Researcher: The target is a DUF551 domain-containing protein from Enterobacteriaceae, and the site is a patch of loops and neighbouring strand residues. The binder is an antibody Fv, numbered sequentially along each chain.

Target sequence: MLAAAPHDTPALNSVQSVVTVSDAWIPVSERMPIPGVDVLVAKEFFGPGDWRRKVGHVRHEDSGWNIYGASWAPTHWMPLPAAPQEVKGE

Starting design: VH: QVKLVQSGAEVKKPGASVKVSCKASGYTFTKYIIAWVRQAPGQGLEWIGEIHPKYGVTNYAQKFQGRATMTADTSTSTVYMELSSLRSEDTAVYYCAREDSKDNPYAVWGQGTTVTVSS VL: DIQMTQSPSSLSASVGDRVTITCQASQDIGNELNWYQQKPGKAPKLLIYYADKLESGVPSRFSGSGSGTDYTFTISSLQPEDIATYYCQQGQGRSFTFGGGTKVEIK

Backbone model:
Amino acid sequence: MLAAAPHDTPALNSVQSVVTVSDAWIPVSERMPIPGVDVLVAKEFFGPGDWRRKVGHVRHEDSGWNIYGASWAPTHWMPLPAAPQEVKGE
Amino acid sequence: QVKLVQSGAEVKKPGASVKVSCKASGYTFTKYIIAWVRQAPGQGLEWIGEIHPKYGVTNYAQKFQGRATMTADTSTSTVYMELSSLRSEDTAVYYCAREDSKDNPYAVWGQGTTVTVSS
Amino acid sequence: DIQMTQSPSSLSASVGDRVTITCQASQDIGNELNWYQQKPGKAPKLLIYYADKLESGVPSRFSGSGSGTDYTFTISSLQPEDIATYYCQQGQGRSFTFGGGTKVEIK
């Protein structure tokens, strides 16, 4: 086991087809999220680096976006992180 | 032609449940959200909730969370709305409506189902 | 849930009058605002969607405007067949909501 060794058996992880999109922005042209599921959305506006990010979802597989408090169409999306867990009374 | 046909009128006692159906035709059932809206006598329109038939994703108005349950049967192109623990104030006409894929309006409505809750 | 405040709750006007109905949302709804007409015993009928877009087959005397939280529905010249109740409806949140309705009558 290497000092920087992975937390699992490398061969097993390398063969399992698990889609993880934790930090990667997904272009809407590549694939769309499941309808009705809130995601982070982004669009670059007036200049390089002016990326506006909001929460939204698609309502249907091949139709427009519903972005909270906005009317623009995003170019990228990614999954939302899990909601904060209530620590009291859990 | 896009069409939504609802089940017939229901009379229920307080504490019972009611299940209303909405059969879709004339379009690809699994591509469109179906919503339920009710209207008590002399009152305004009240949104209850919605279901995406393909994914089973549902959203309910806070007032109905825990009492309303929506399901879809893709083999019959039918959506169901069940409301439990009925009270007299649940007396209303219940409509299903299809959400248009562009900009989310309800352009197509069912004919309505009258549900009467009385002792 | 996003709250919709619709005003007035009722109005009377003469044929040919301009009629204005307003809706205010409890938060910015990104122009996801629809207007419906309902006559007694009938299902609602879509007139305006996305704040200002006219549904196919709807007379041009009907219009909508607004943005953010404040939206307006206008009948430019009231006709006898426009006697109905009108509702706004927001489509931005995970749960949609209707305004309380405006009953329009002819004097």

How do they meet?

Modeller: The structures are predictions, and every binding outcome is inferred from them rather than measured. The heavy chain covers target I34 to G36 and the loop carrying R59, H60 and E61. The light chain reaches target G36, D38, R59 and the stretch from N66 to S71.

Researcher: What does K to H at heavy-chain position 54, in CDR-H2, do?

Modeller: Predicted binding is about the same, so the starting design remains the running best. Lysine lies against target E61 and forms a salt bridge with it, while the shorter, mostly neutral histidine finds no lasting partner. Light-chain Q92 gains a hydrogen bond to the backbone of target A70, which may offset the loss.

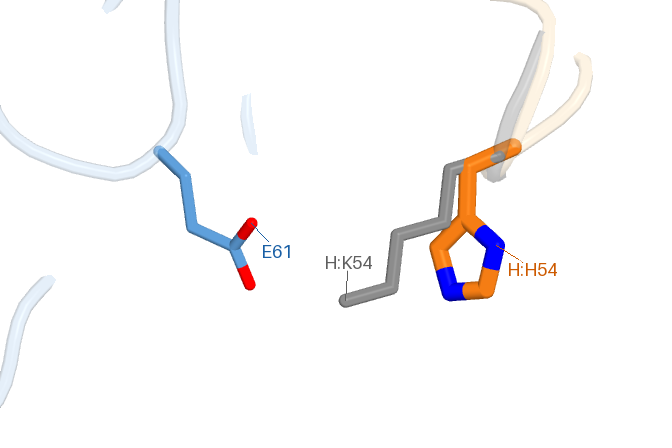
Heavy-chain K to H at position 54 beside target E61, with the old side chain gray, the new one orange and the target blue. These views use one predicted model apiece and draw its polar contacts as dashes; the text follows the consensus of the predictions, so the two can differ.

Researcher: And I to K at heavy-chain position 33, in CDR-H1?

Modeller: This mutation is predicted to impair binding and is dropped. Isoleucine rests against target R59 and H60. The lysine candidate cannot be placed reliably, so its contacts are unknown, but a positive charge beside that arginine is plausibly unfavorable.

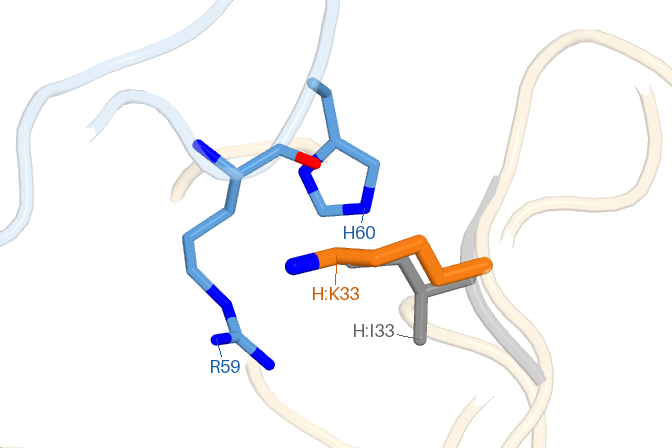
Heavy-chain I to K at position 33, laid onto the earlier design's pose, with target R59 and H60.

Researcher: What about R to K at light-chain position 94, in CDR-L3?

Modeller: Expected affinity hardly moves, and arginine stays. Both residues form a salt bridge with target D38. Lysine gives up the packing there and a hydrogen bond to the backbone of target G36, but touches target H57, while the light-chain G93 backbone bonds to target R59. Keeping the charge may make this an even trade.

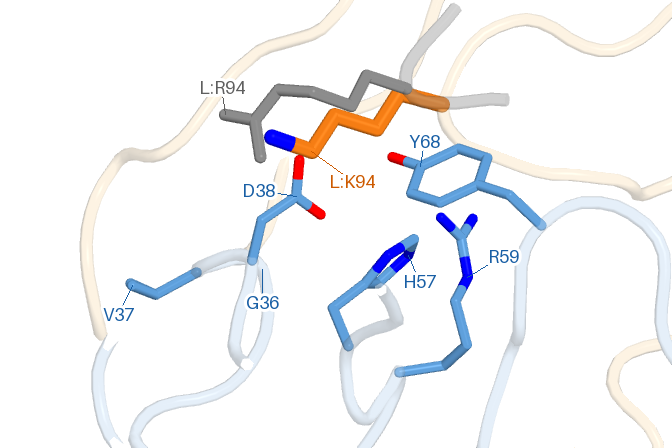
Light-chain R to K at position 94, with target G36, D38, H57 and R59.

Researcher: How does E to D at heavy-chain position 99, in CDR-H3, fare?

Modeller: It performs about as well in silico, and glutamate is retained. Glutamate pairs with the charge of target R59 and meets target H60 through packing and a backbone hydrogen bond. Aspartate offers the same charge with less reach, but this candidate's pose is too uncertain to say whether those contacts survive.

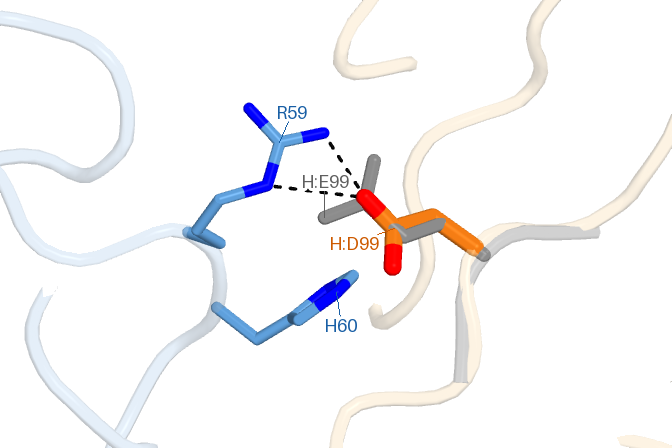
Heavy-chain E to D at position 99, with target R59 and H60.

Researcher: What follows from G to I at light-chain position 30, in CDR-L1?

Modeller: It is predicted to strengthen binding and becomes the running best. Glycine only grazes target G69, A70 and S71, whereas isoleucine settles against G69 and A70. Such small residues leave room for a nonpolar side chain to approach, which seems to outweigh a lost hydrogen bond from light-chain Y50 to the target S71 backbone.

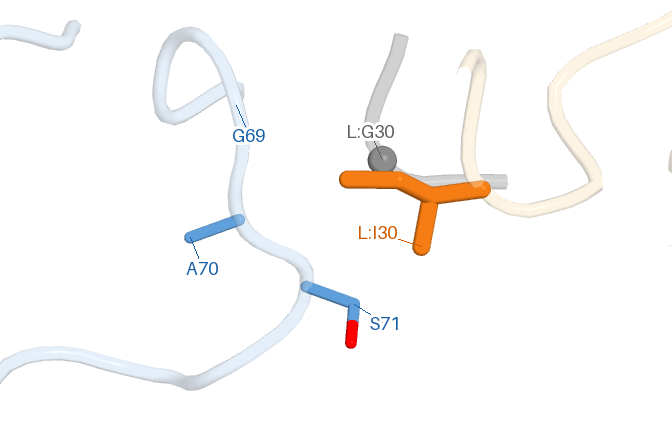
Light-chain G to I at position 30, with target G69, A70 and S71.

Researcher: And I to W at heavy-chain position 33?

Modeller: This candidate outperforms the running best in silico and replaces it. Where isoleucine touches target R59 and H60, tryptophan spans P35, G36 and R59 and hydrogen-bonds to the R59 backbone. Its broad ring, which carries a hydrogen-bond donor, probably helps by bridging the two loops. Heavy-chain K102 also gains packing with target R59 and G64, while heavy-chain E99 loses its packing with target H60.

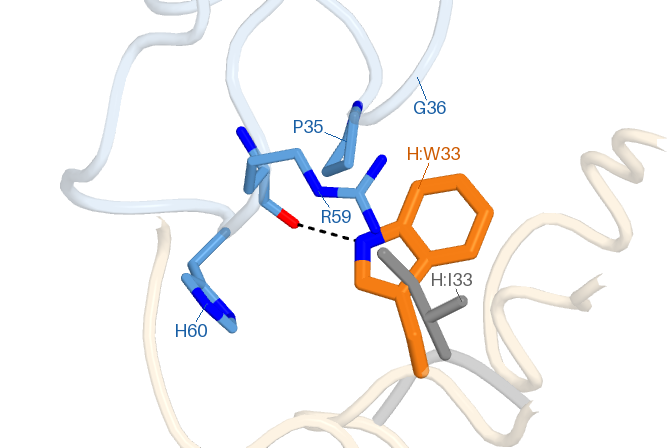
Heavy-chain I to W at position 33, with target P35, G36, R59 and H60.

Researcher: What does Y to W at heavy-chain position 55, in CDR-H2, do?

Modeller: It leaves predicted binding essentially unchanged, so tyrosine stays. Either ring lies against target I34, P35 and E61 and hydrogen-bonds to E61. The larger one finds no additional partner.

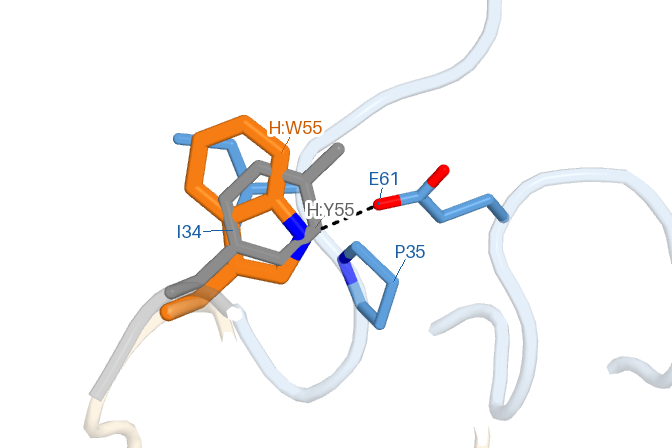
Heavy-chain Y to W at position 55, with target I34, P35 and E61.

Researcher: How about E to R at light-chain position 32, in CDR-L1?

Modeller: The mutation is expected to enhance affinity and is carried forward. Glutamate scarcely reaches target N66. Arginine lies along it and hydrogen-bonds to the backbone of target I67 and A70, suggesting that this stretch suits a long donor able to reach its carbonyls. Elsewhere, heavy-chain K102 loses its packing, heavy-chain S101 settles against target H60, and light-chain R94 exchanges its bond to target G36 for packing with H57.

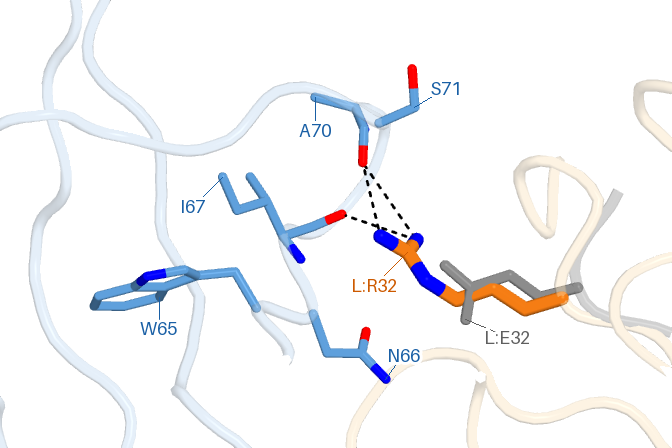
Light-chain E to R at position 32, with target N66, I67 and A70.

Researcher: And I to L at light-chain position 30?

Modeller: The two are comparable in silico, and isoleucine is kept. In the running best it now covers target G69, A70 and S71, while leucine covers the first two. Light-chain R32 shifts its backbone bonding from target I67 and A70 to W65. Nonpolar bulk appears to matter more here than exact branching.

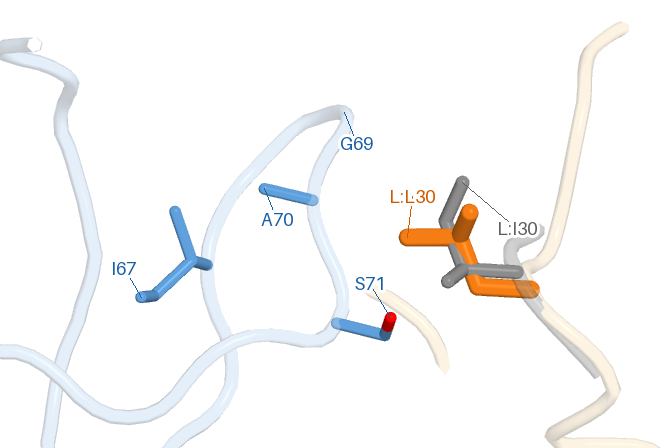
Light-chain I to L at position 30, with target G69, A70 and S71.

Researcher: What happens with S to K at heavy-chain position 101, in CDR-H3?

Modeller: No clear change in affinity is expected, so serine remains. Both side chains lean on target H60. Heavy-chain N104 gains a hydrogen bond to that histidine, while light-chain Q92 loses one to the target I67 backbone, and these may cancel.

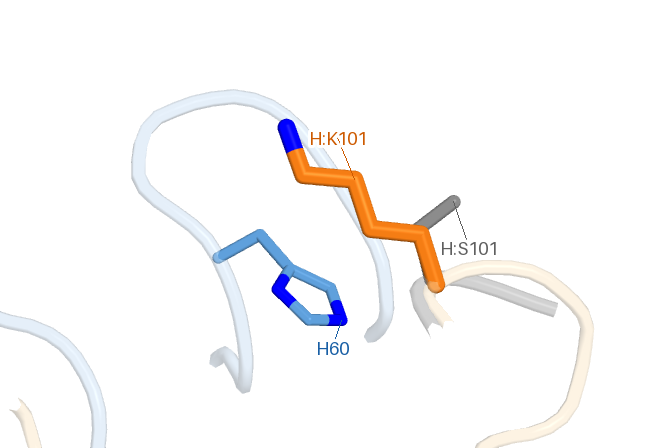
Heavy-chain S to K at position 101, with target H60.

Researcher: What about Q to L at light-chain position 92, in CDR-L3?

Modeller: Predicted binding holds steady, and the mutation is not adopted. Glutamine hydrogen-bonds to the target I67 backbone. Leucine's side chain cannot, but it makes nonpolar contact with target Y68, perhaps compensating. Light-chain R32 again switches to target W65, and heavy-chain S101 loses its packing with target H60.

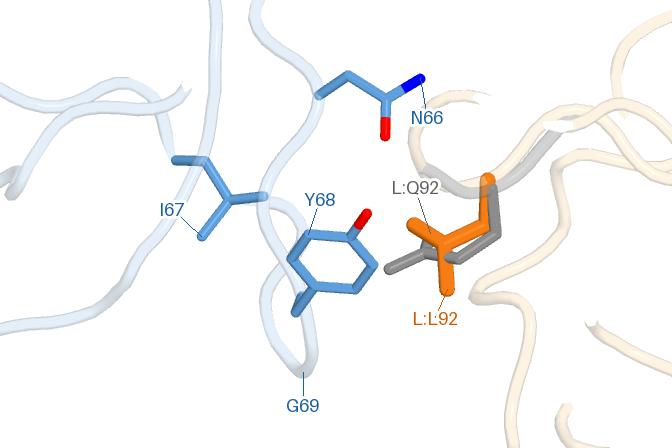
Light-chain Q to L at position 92, with target N66, I67, Y68 and G69.

Researcher: How does W to A at heavy-chain position 33 fare?

Modeller: It is predicted to weaken binding, so tryptophan stays. Alanine merely brushes target R59, giving up the ring's coverage and its hydrogen bond. Heavy-chain Y55 also loses its hold on target P35 and E61. New contacts from heavy-chain K31, Y32 and H52 apparently cannot replace a large side chain at this position.

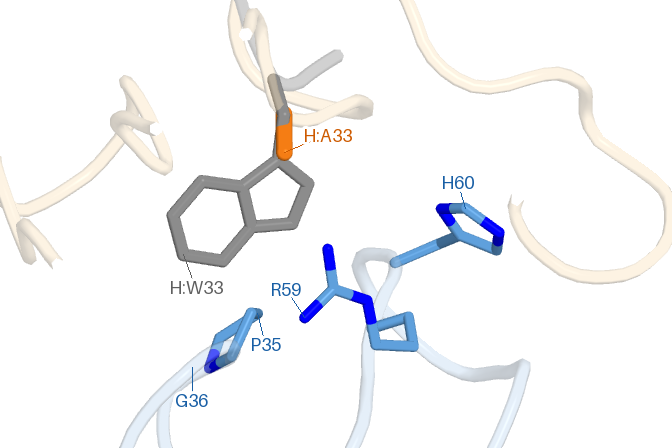
Heavy-chain W to A at position 33, with target P35, G36, R59 and H60.

Researcher: And S to T at heavy-chain position 101?

Modeller: This candidate is level with the running best in silico, and serine is retained. Threonine sits against target H60 as serine does. Heavy-chain N104 again gains a hydrogen bond to that histidine, without evident benefit.

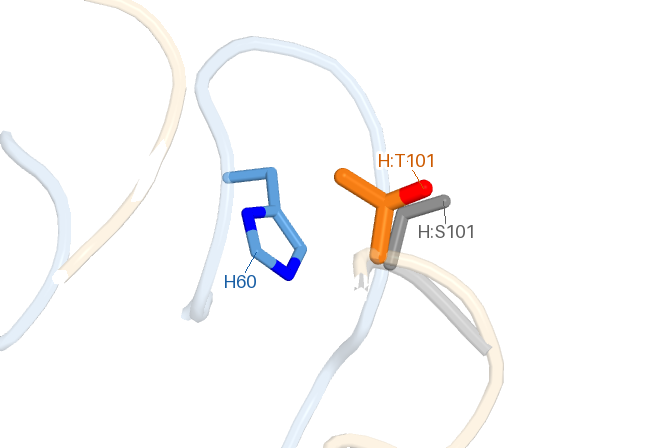
Heavy-chain S to T at position 101, with target H60.

Researcher: What about combining heavy-chain E to A at position 50, K to R at position 54 and N to P at position 59, all in CDR-H2?

Modeller: Together they leave expected affinity about the same, and none is carried forward. Alanine removes the salt bridge to target R59, arginine preserves lysine's packing and salt bridge with target E61, and proline loses a faint contact with target G36. Light-chain R94 also lets go of target D38 and H57, while heavy-chain N104 picks up target R59 and H60. The contacts do not readily explain why these losses cost so little.

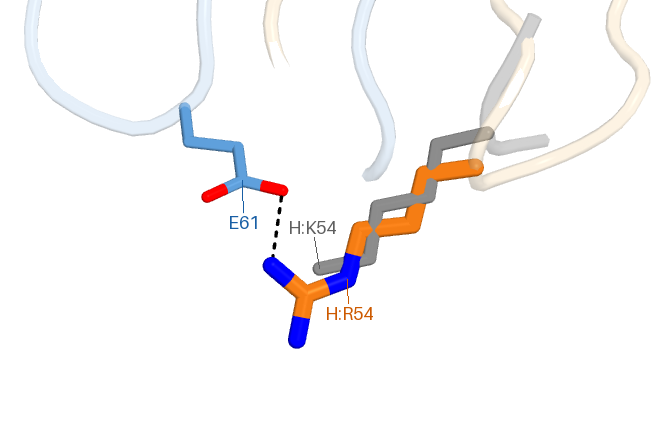
Heavy-chain K to R at position 54, with target E61.

Researcher: And combining S to I at heavy-chain position 101, I to F at light-chain position 30 and D to N at light-chain position 52, in CDR-L2?

Modeller: The combination is predicted to improve binding and becomes the running best. Isoleucine keeps serine's contact with target H60, phenylalanine covers target G69, A70 and S71 as its predecessor does, and neither residue at light-chain position 52 consistently touches the target. Heavy-chain E99 and N104 gain hydrogen bonds to target H60, light-chain R32 moves its bonding to target W65, and heavy-chain K54 loses packing with target E61. Larger nonpolar surfaces may fit more snugly, but no single mutation can take the credit.

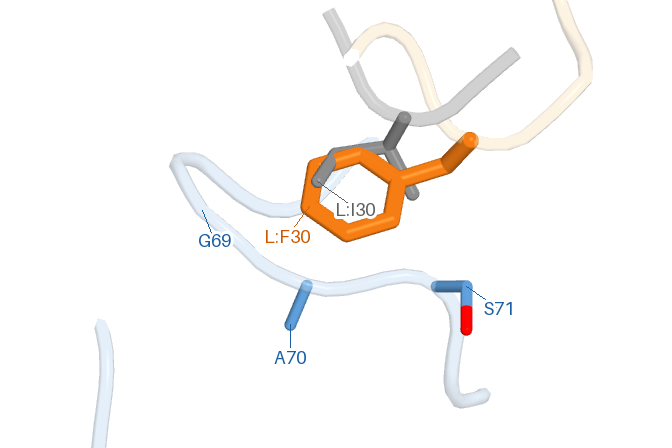
Light-chain I to F at position 30, with target G69, A70 and S71.

Researcher: Which design is best overall?

Modeller: That candidate, which far outperforms the starting design in silico, though confidence in its predicted interface is moderate. It carries heavy-chain W33 and I101 and light-chain F30, R32 and N52.

Final design: VH: QVKLVQSGAEVKKPGASVKVSCKASGYTFTKYWIAWVRQAPGQGLEWIGEIHPKYGVTNYAQKFQGRATMTADTSTSTVYMELSSLRSEDTAVYYCAREDIKDNPYAVWGQGTTVTVSS VL: DIQMTQSPSSLSASVGDRVTITCQASQDIFNRLNWYQQKPGKAPKLLIYYANKLESGVPSRFSGSGSGTDYTFTISSLQPEDIATYYCQQGQGRSFTFGGGTKVEIK

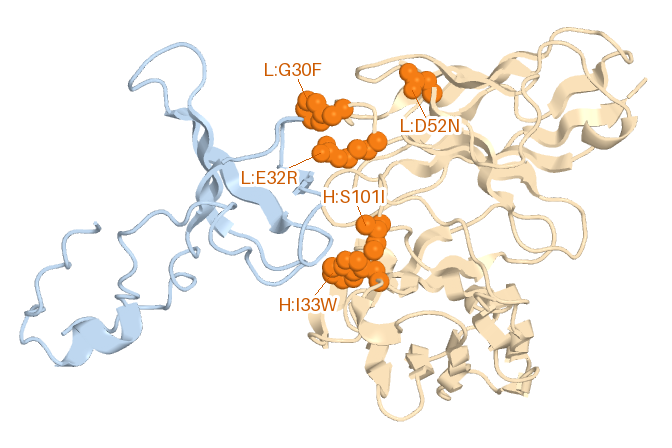
The whole final complex, with the target pale blue, the binder pale orange and side chains that differ from the start as orange spheres.

Researcher: What does this target want from a binder?

Modeller: The predictions favor a broad aromatic with a hydrogen-bond donor at heavy-chain position 33, against target G36 and R59. They also favor nonpolar bulk at light-chain position 30, over target G69 to S71, and arginine at light-chain position 32, bonding to the backbone around target N66.

Around these, heavy-chain E50 and E99 pair with target R59, heavy-chain K54 with target E61, and light-chain R94 with target D38, although some of these salt bridges appear dispensable. Either tyrosine or tryptophan suits heavy-chain position 55, and heavy-chain position 101 accepts varied side chains beside target H60. The predictions argue against lysine or alanine at heavy-chain position 33, and against leaving glycine at light-chain position 30 or glutamate at light-chain position 32.